# Designing a minibinder against a tail assembly chaperone

The target is a tail assembly chaperone, or possibly one domain of it. The binding site lies mainly on helices and an adjoining loop, and mixes hydrophobic with charged side chains.

Target sequence: MSVKFTLTPNPTFKAPVEIPLPDGQVAKPVMEFKHRDKDSLDALVKNKSIKDPALLGEILAGWDLDEEFGPSSIELLCKNYVMAPKAILTAYINALVDGRRGN

Starting binder, 92 residues: SEEEELERAERRLEREARRAVRRAVRKARREAREAGLGPLSEADIERIRIKINLQFGVKARFDGLDIPDEKVERLVDESVASINDPEKRLRQ

In silico complex, binder last:
Amino acid sequence: MSVKFTLTPNPTFKAPVEIPLPDGQVAKPVMEFKHRDKDSLDALVKNKSIKDPALLGEILAGWDLDEEFGPSSIELLCKNYVMAPKAILTAYINALVDGRRGN
Amino acid sequence: SEEEELERAERRLEREARRAVRRAVRKARREAREAGLGPLSEADIERIRIKINLQFGVKARFDGLDIPDEKVERLVDESVASINDPEKRLRQ
């Protein structure tokens, strides 16, 4: 039977992300992340074949942006903000390994 | 030369890794004291190694560092080695 109810759903957590903008300002959107164990995260970070939009899709569950969260919006984010993937992954690692939401 | 520039980049990366390790150790020791725990365990040190490796993996991916993942792992491991003996570290 495919799962209709699970006692241990995949938890998410929220953390702010500091994204450098082209004009020198820094945006601080709050993003929702999927939990992932450290070995899985290590493999993901070291995967040189994965593209940035797919990488972000592996770790994000949502965000507090006006744009609807989804694959197309993630691709647009990566296209328009070349430093966003690094900023997002950095915030994810800090929050996940330290058990904090980016404080 | 290119060899000299690579060597300088690697030494800078090593210094950054040592600083990151020191900061992570200080934080972990503070949290252990707050929880009533003793010196950092090998598991605590392994968590620090994992965090620093991940952070420097991100740097390699996005900053264009031409340093293989294995070398980054070795630099981090060498930086962590000095903390594998917390009692010895505190006295020396």

All structures and outcomes here are computed rather than measured, so real binding may differ. Each variant is made from, and compared with, the working design, meaning the best one so far.

## Binder helix 2 and the target surface beneath it

What does p.Arg61Trp + p.Phe62Asp do? On binder helix 2, Arg61 hydrogen-bonds to the backbone of target Asn47 and Ile50, forms a salt bridge with Asp52 and touches Leu55. Binder Phe62 rests on target Pro85 and Lys86.

Result: The pair is predicted to be severely damaging, and the binder has no reliable placement. Tryptophan cannot reproduce arginine's charge and hydrogen bonds, and aspartate offers little nonpolar surface, so either could be responsible.

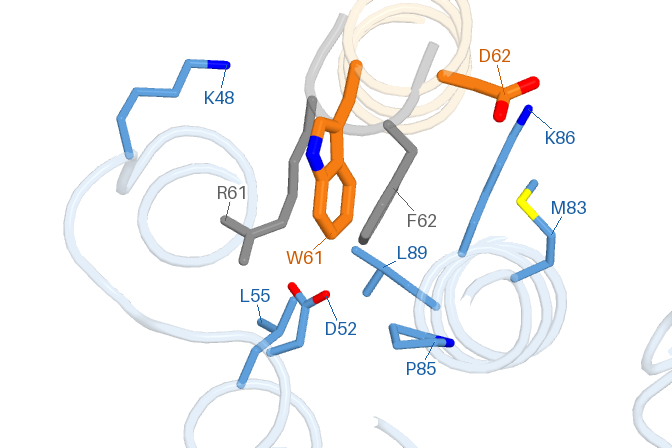
Substitutions p.Arg61Trp + p.Phe62Asp overlaid on the working design's pose near target Asp52, Pro85 and Lys86, with old side chains gray, new ones orange and target residues blue. Throughout, dashed lines are the polar contacts of just the one model drawn; the description keeps to bonds found in a majority of the models.

How does p.Leu54Ile + p.Arg61Phe + p.Phe62Asp fare? It alters the same positions plus binder Leu54, which sits against target Leu41, Asp42 and Ile93.

Result: Computed binding goes down sharply. No convincing complex forms, but changing positions 61 and 62 has already had that effect, so little is learned about isoleucine.

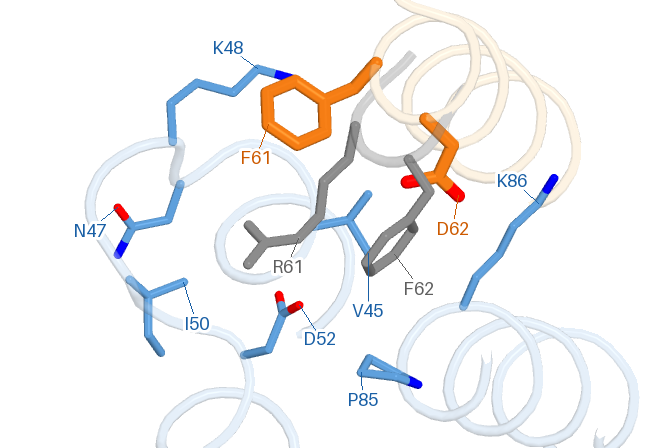
Substitutions p.Arg61Phe + p.Phe62Asp overlaid on the working design's pose near target Asn47, Asp52 and Pro85.

What follows from p.Lys27Tyr + p.Leu54His? Besides Leu54, this replaces Lys27 of binder helix 1, which lies near the similarly charged target Arg100.

Result: The variant is computed to be unfavorable. Tyr27 grazes target Arg101, and His54 keeps target Leu41 and Ile93 but not Asp42. Salt bridges from binder Asp69 and Glu73 disappear. Polar histidine probably suits this largely hydrophobic patch poorly.

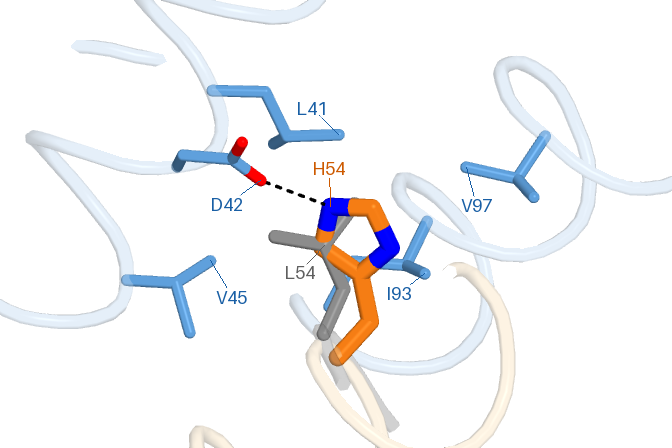
Substitution p.Leu54His among target Leu41, Asp42 and Ile93.

And p.Lys27Tyr + p.Leu54Met, at the same positions?

Result: This pair is predicted to be neutral and is not kept. Tyr27 lies against target Arg100, and Met54 retains leucine's partners. The same salt bridges vanish, so the preceding setback points to histidine. Flexible, nonpolar methionine appears to be an adequate stand-in for leucine.

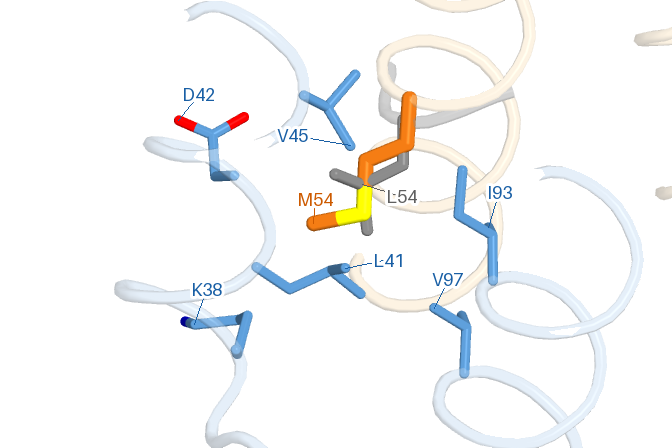
Substitution p.Leu54Met among target Leu41, Asp42 and Ile93.

What happens with p.Ala60Asp + p.Phe62Leu + p.Asp69Trp? Binder Ala60 has no stable contact, Phe62 covers target Pro85 and Lys86, and Asp69, on helix 3, touches target Lys46 and pairs with Lys48.

Result: The combination is predicted to be tolerated, without gain. Leu62 keeps phenylalanine's partners, and Trp69 makes no lasting contact. Asp60 takes over the salt bridge to target Lys48, which may offset that loss.

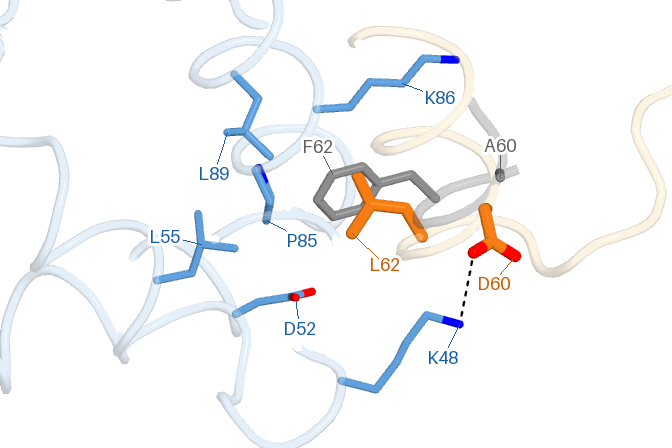
Substitutions p.Ala60Asp + p.Phe62Leu near target Lys48, Pro85 and Lys86.

What about p.Leu54Lys + p.Ala60Ser + p.Arg61Met? These replace the leucine on target Leu41 and Ile93, the unengaged alanine, and the arginine holding the target loop.

Result: The set is predicted to be strongly deleterious, leaving no dependable pose. Placing charge on the hydrophobic patch and removing the loop's hydrogen-bond donor are both plausible causes.

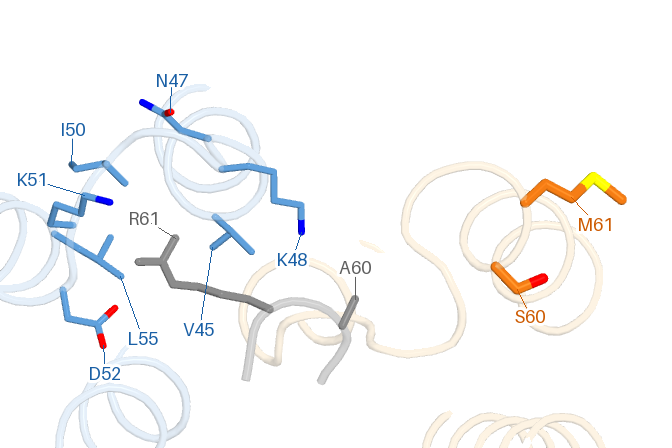
Substitutions p.Ala60Ser + p.Arg61Met overlaid on the working design's pose near target Asn47, Ile50 and Asp52.

## Around target Leu41, Lys46 and Val97

What is the effect of p.Ile50Phe + p.Gly57Ala + p.Leu90Phe? On binder helix 2, Ile50 touches target Lys38 and Gly57 skims target Val45. Leu90, on helix 4, has no regular target partner.

Result: Computed binding goes up, and this becomes the working design. Phe50 spans target Lys38, Leu41, Asp42 and Val97, Ala57 lightly meets target Val45 and Lys46, and Phe90 stays unengaged. Broader packing may help, as may alanine's greater helix preference over glycine, but the variant does not separate them.

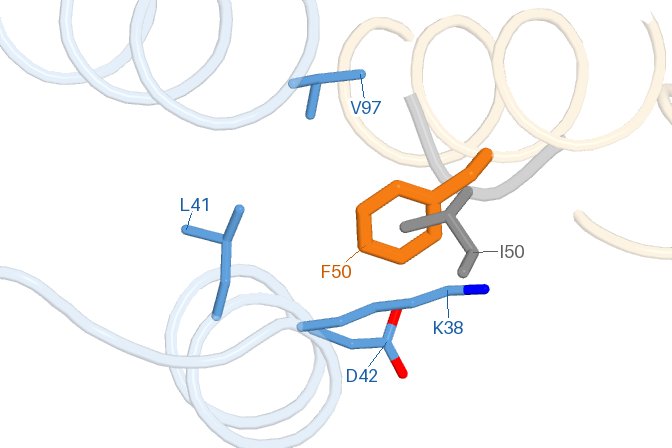
Substitution p.Ile50Phe beside target Lys38, Leu41, Asp42 and Val97.

How does p.Lys51Leu + p.Asn53Glu compare? Binder Lys51 lies along target Val97 and forms a salt bridge with Asp98, while binder Asn53 hydrogen-bonds to target Lys46.

Result: The pair is predicted to be deleterious, and the binder shifts. Leu51 contacts target Ile93 and Val97, and Glu53 only brushes target Lys38. The lost polar links may have helped position the helix.

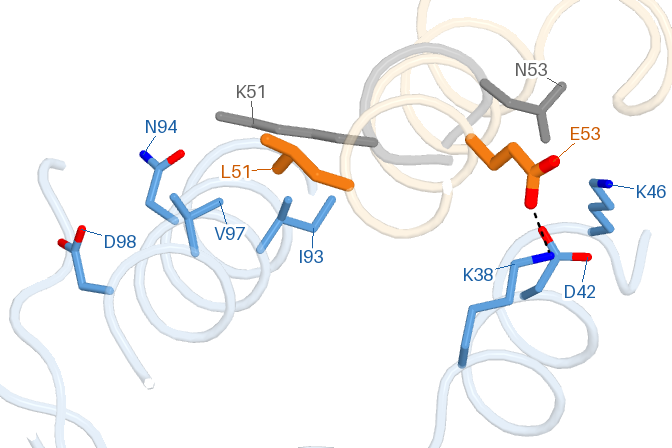
Substitutions p.Lys51Leu + p.Asn53Glu near target Lys38, Lys46, Val97 and Asp98.

What does p.Leu54Arg + p.Asp69Leu bring? Binder Leu54 now touches target Val45 as well as Leu41, Asp42 and Ile93, and binder Asp69 still meets target Lys46 and Lys48.

Result: Computed binding goes down. Arg54 keeps leucine's partners except target Val45, and Leu69 disengages. Since losing Asp69 is tolerated in an earlier combination, charge on the hydrophobic patch is the likelier cause, though here no new salt bridge compensates.

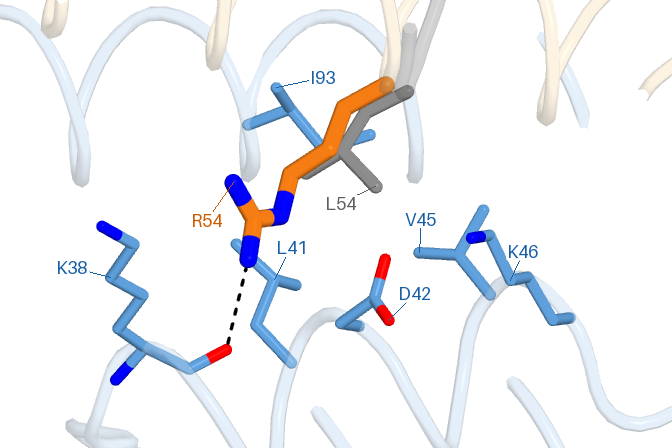
Substitution p.Leu54Arg among target Leu41, Asp42, Val45 and Ile93.

What comes of p.Ala57Met + p.Glu73Arg? Binder Ala57 just reaches target Val45 and Lys46, and Glu73, on helix 3, pairs with that lysine.

Result: Computed binding is essentially unchanged. Met57 leans on target Lys46, while Arg73 finds no steady partner. Either the salt bridge matters little or the new packing balances its loss.

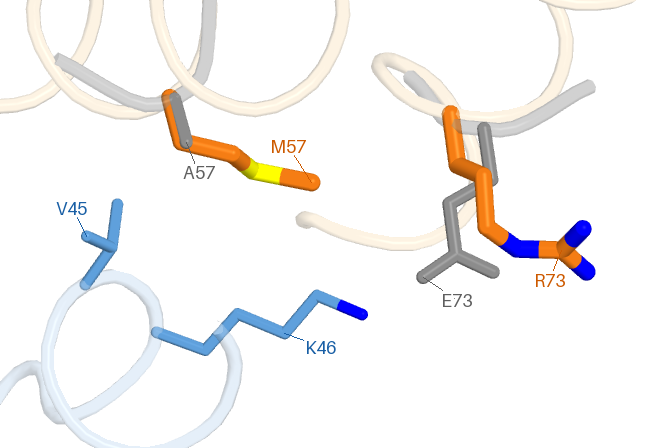
Substitutions p.Ala57Met + p.Glu73Arg near target Val45 and Lys46.

How does p.Arg47Met + p.Phe62Met turn out? On binder helix 2, Arg47 contacts target Val97, and Phe62 contacts target Pro85 and Lys86.

Result: These substitutions are computed to be unfavorable. Both methionines preserve the old contacts, and Met62 adds target Asp52, so the contacts do not explain the decline.

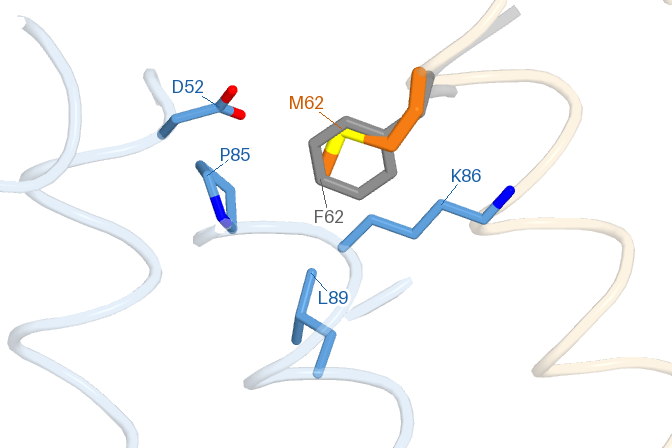
Substitution p.Phe62Met beside target Asp52, Pro85 and Lys86.

What about p.Phe50Val + p.Ala57Gly? Binder Phe50 stretches from target Lys38 to Val97, and binder Ala57 borders target Val45 and Lys46.

Result: The variant is predicted to be damaging. Val50 reaches only target Lys38, and Gly57 grazes Val45. Binder Phe90 is still present, suggesting that the earlier gain comes from position 50, position 57 or both.

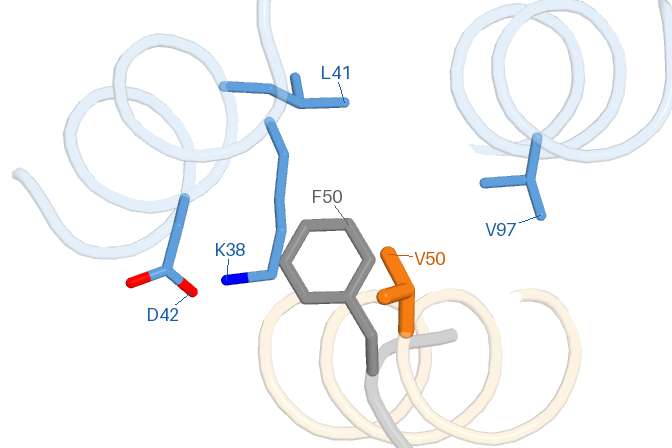
Substitution p.Phe50Val beside target Lys38, Leu41 and Val97.

What happens with p.Leu54Trp + p.Phe62Glu? The leucine occupies the patch around target Leu41 and Ile93, and the phenylalanine covers target Pro85 and Lys86.

Result: Computed binding goes down steeply, and the pose moves. Trp54 extends to target Leu89 and Tyr92, hydrogen-bonding to the Leu89 backbone, while Glu62 scarcely meets target Lys86. The bulky ring may displace the helix, and glutamate probably sacrifices useful nonpolar packing.

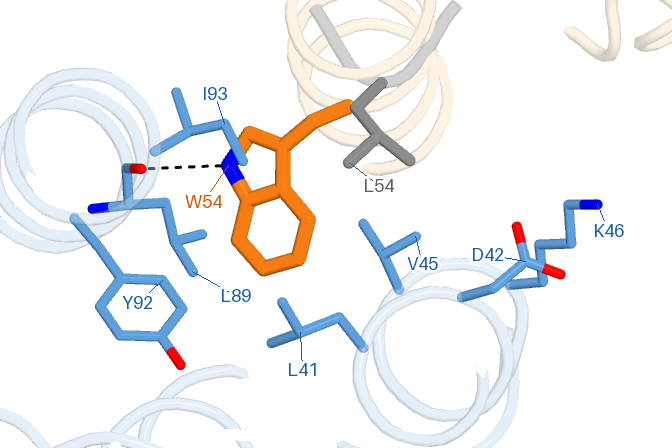
Substitution p.Leu54Trp among target Leu41, Leu89, Tyr92 and Ile93.

How does p.Phe50Thr + p.Phe90Pro fare? Binder Phe50 touches target Lys38, Leu41, Asp42 and Val97, whereas Phe90 has no stable target contact.

Result: The pair is predicted to be neutral. Thr50 keeps only target Lys38, while binder Arg61 gains target Val45 and binder Phe62 gains target Leu89. The ring at position 50 thus seems dispensable, hinting that Ala57 contributes to the earlier gain.

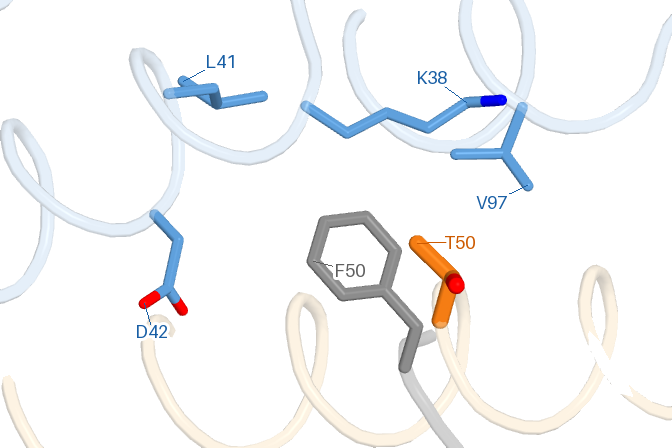
Substitution p.Phe50Thr beside target Lys38, Leu41 and Val97.

## Polar residues along the target helices

What does p.Asn53Asp + p.Lys88Arg do? Binder Asn53 hydrogen-bonds to target Lys46, and Lys88, on helix 4, makes no lasting contact.

Result: The variant is predicted to be beneficial and is carried forward. Asp53 forms a salt bridge with target Lys46 despite the nearby negative Asp42, and Arg88 remains unengaged. Binder Glu10 picks up target Lys48 as binder Asp69 and Glu73 lose their bridges. The charge pair at position 53 is a likely, though not isolated, cause.

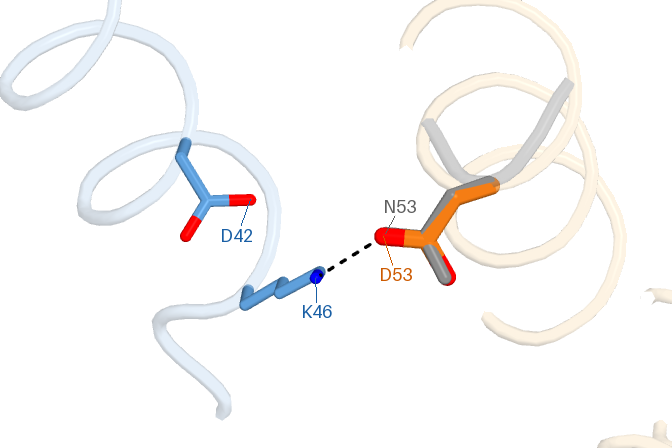
Substitution p.Asn53Asp near target Asp42 and Lys46.

What follows from p.Glu46Asp + p.Phe50Tyr? Glu46, on binder helix 2, pairs with target Lys38, which binder Phe50 also touches.

Result: The change is computed to be unfavorable. Asp46 loses the salt bridge, probably because it is shorter. Tyr50 hydrogen-bonds to the backbone of target Lys38 and keeps Val97, but gives up Leu41 and Asp42. Either substitution could be the cause.

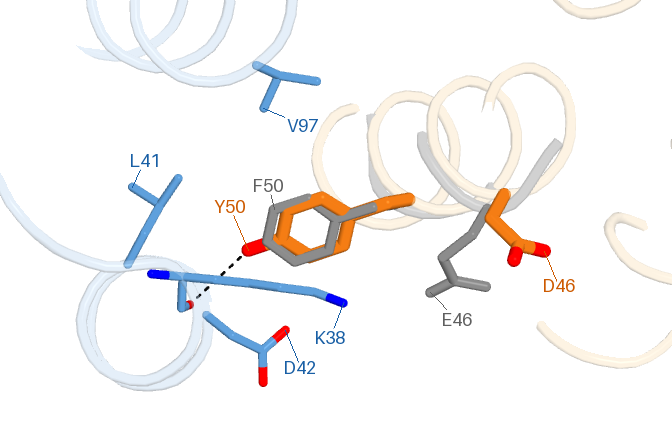
Substitutions p.Glu46Asp + p.Phe50Tyr near target Lys38, Leu41 and Val97.

What is the effect of p.Val25Ile + p.Gln55Met? Val25, on binder helix 1, has no regular target partner. Binder Gln55 lies against target Thr90 and Ile93, hydrogen-bonding to Asn94 and the Thr90 backbone.

Result: The pair is predicted to be advantageous and joins the working design. Met55 keeps the packing without the hydrogen bonds, and binder Lys51 now bonds to target Asn94. A nonpolar chain may suit this spot better, although Ile25, still out of contact, could help within the binder's fold.

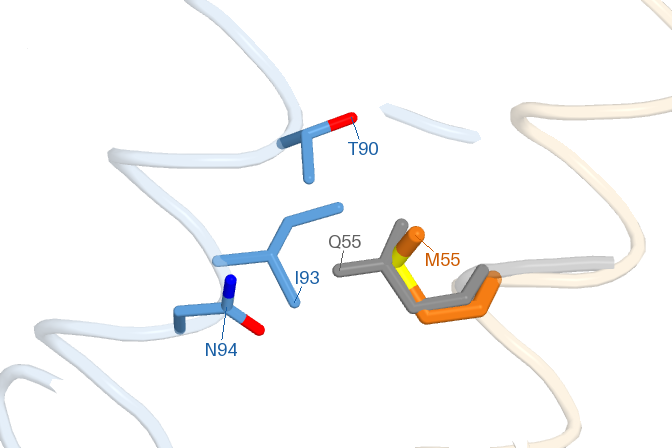
Substitution p.Gln55Met beside target Thr90, Ile93 and Asn94.

How does p.Phe50Thr + p.Glu78Ser compare? Binder Phe50 still spans target Lys38 to Val97, and Glu78, on helix 3, is unengaged.

Result: Computed binding stays about level, and the variant is not kept. Thr50 again touches only target Lys38, Ser78 has no stable contact, and binder Asp53 switches its salt bridge from target Lys46 to Lys38. Such rearrangement may compensate for the missing ring.

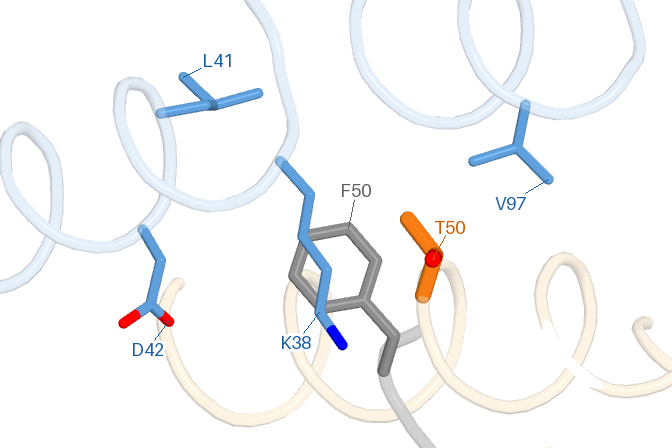
Substitution p.Phe50Thr near target Lys38, Leu41, Asp42 and Val97.

## The whole interface

The best design carries p.Val25Ile + p.Ile50Phe + p.Asn53Asp + p.Gln55Met + p.Gly57Ala + p.Lys88Arg + p.Leu90Phe. Its predicted binding is far better than the starting design's, and its interface is modelled with confidence.

Final sequence: SEEEELERAERRLEREARRAVRRAIRKARREAREAGLGPLSEADIERIRFKIDLMFAVKARFDGLDIPDEKVERLVDESVASINDPERRFRQ

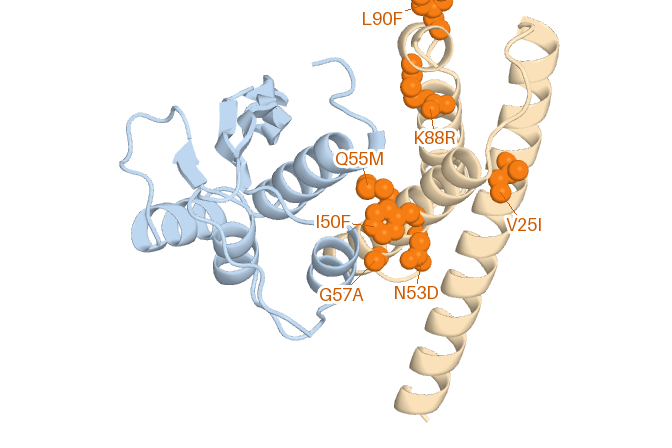
The final complex, with the target pale blue, the binder pale orange and side chains that differ from the start as orange spheres.

The predictions favor an interface carried by binder helix 2, with a nonpolar center. Position 54 suits leucine or methionine against target Leu41 and Ile93, accompanied by Met55 on target Thr90 and Ile93 and Val58 on target Leu89. Position 62 suits phenylalanine or leucine over target Pro85 and Lys86. Phe50 together with Ala57 is favored, although threonine at 50 and methionine at 57 are tolerated.

Around that center, the predictions favor complementary charges: binder Arg61 at the target loop backbone and Asp52, Lys51 at target Asp98, Asp53 at target Lys46, and Asp63 at target Lys86. They argue against replacing Arg61, putting polar, charged or very bulky residues at 54, or placing an acid at 62, with the caution that most of this evidence comes from combined substitutions.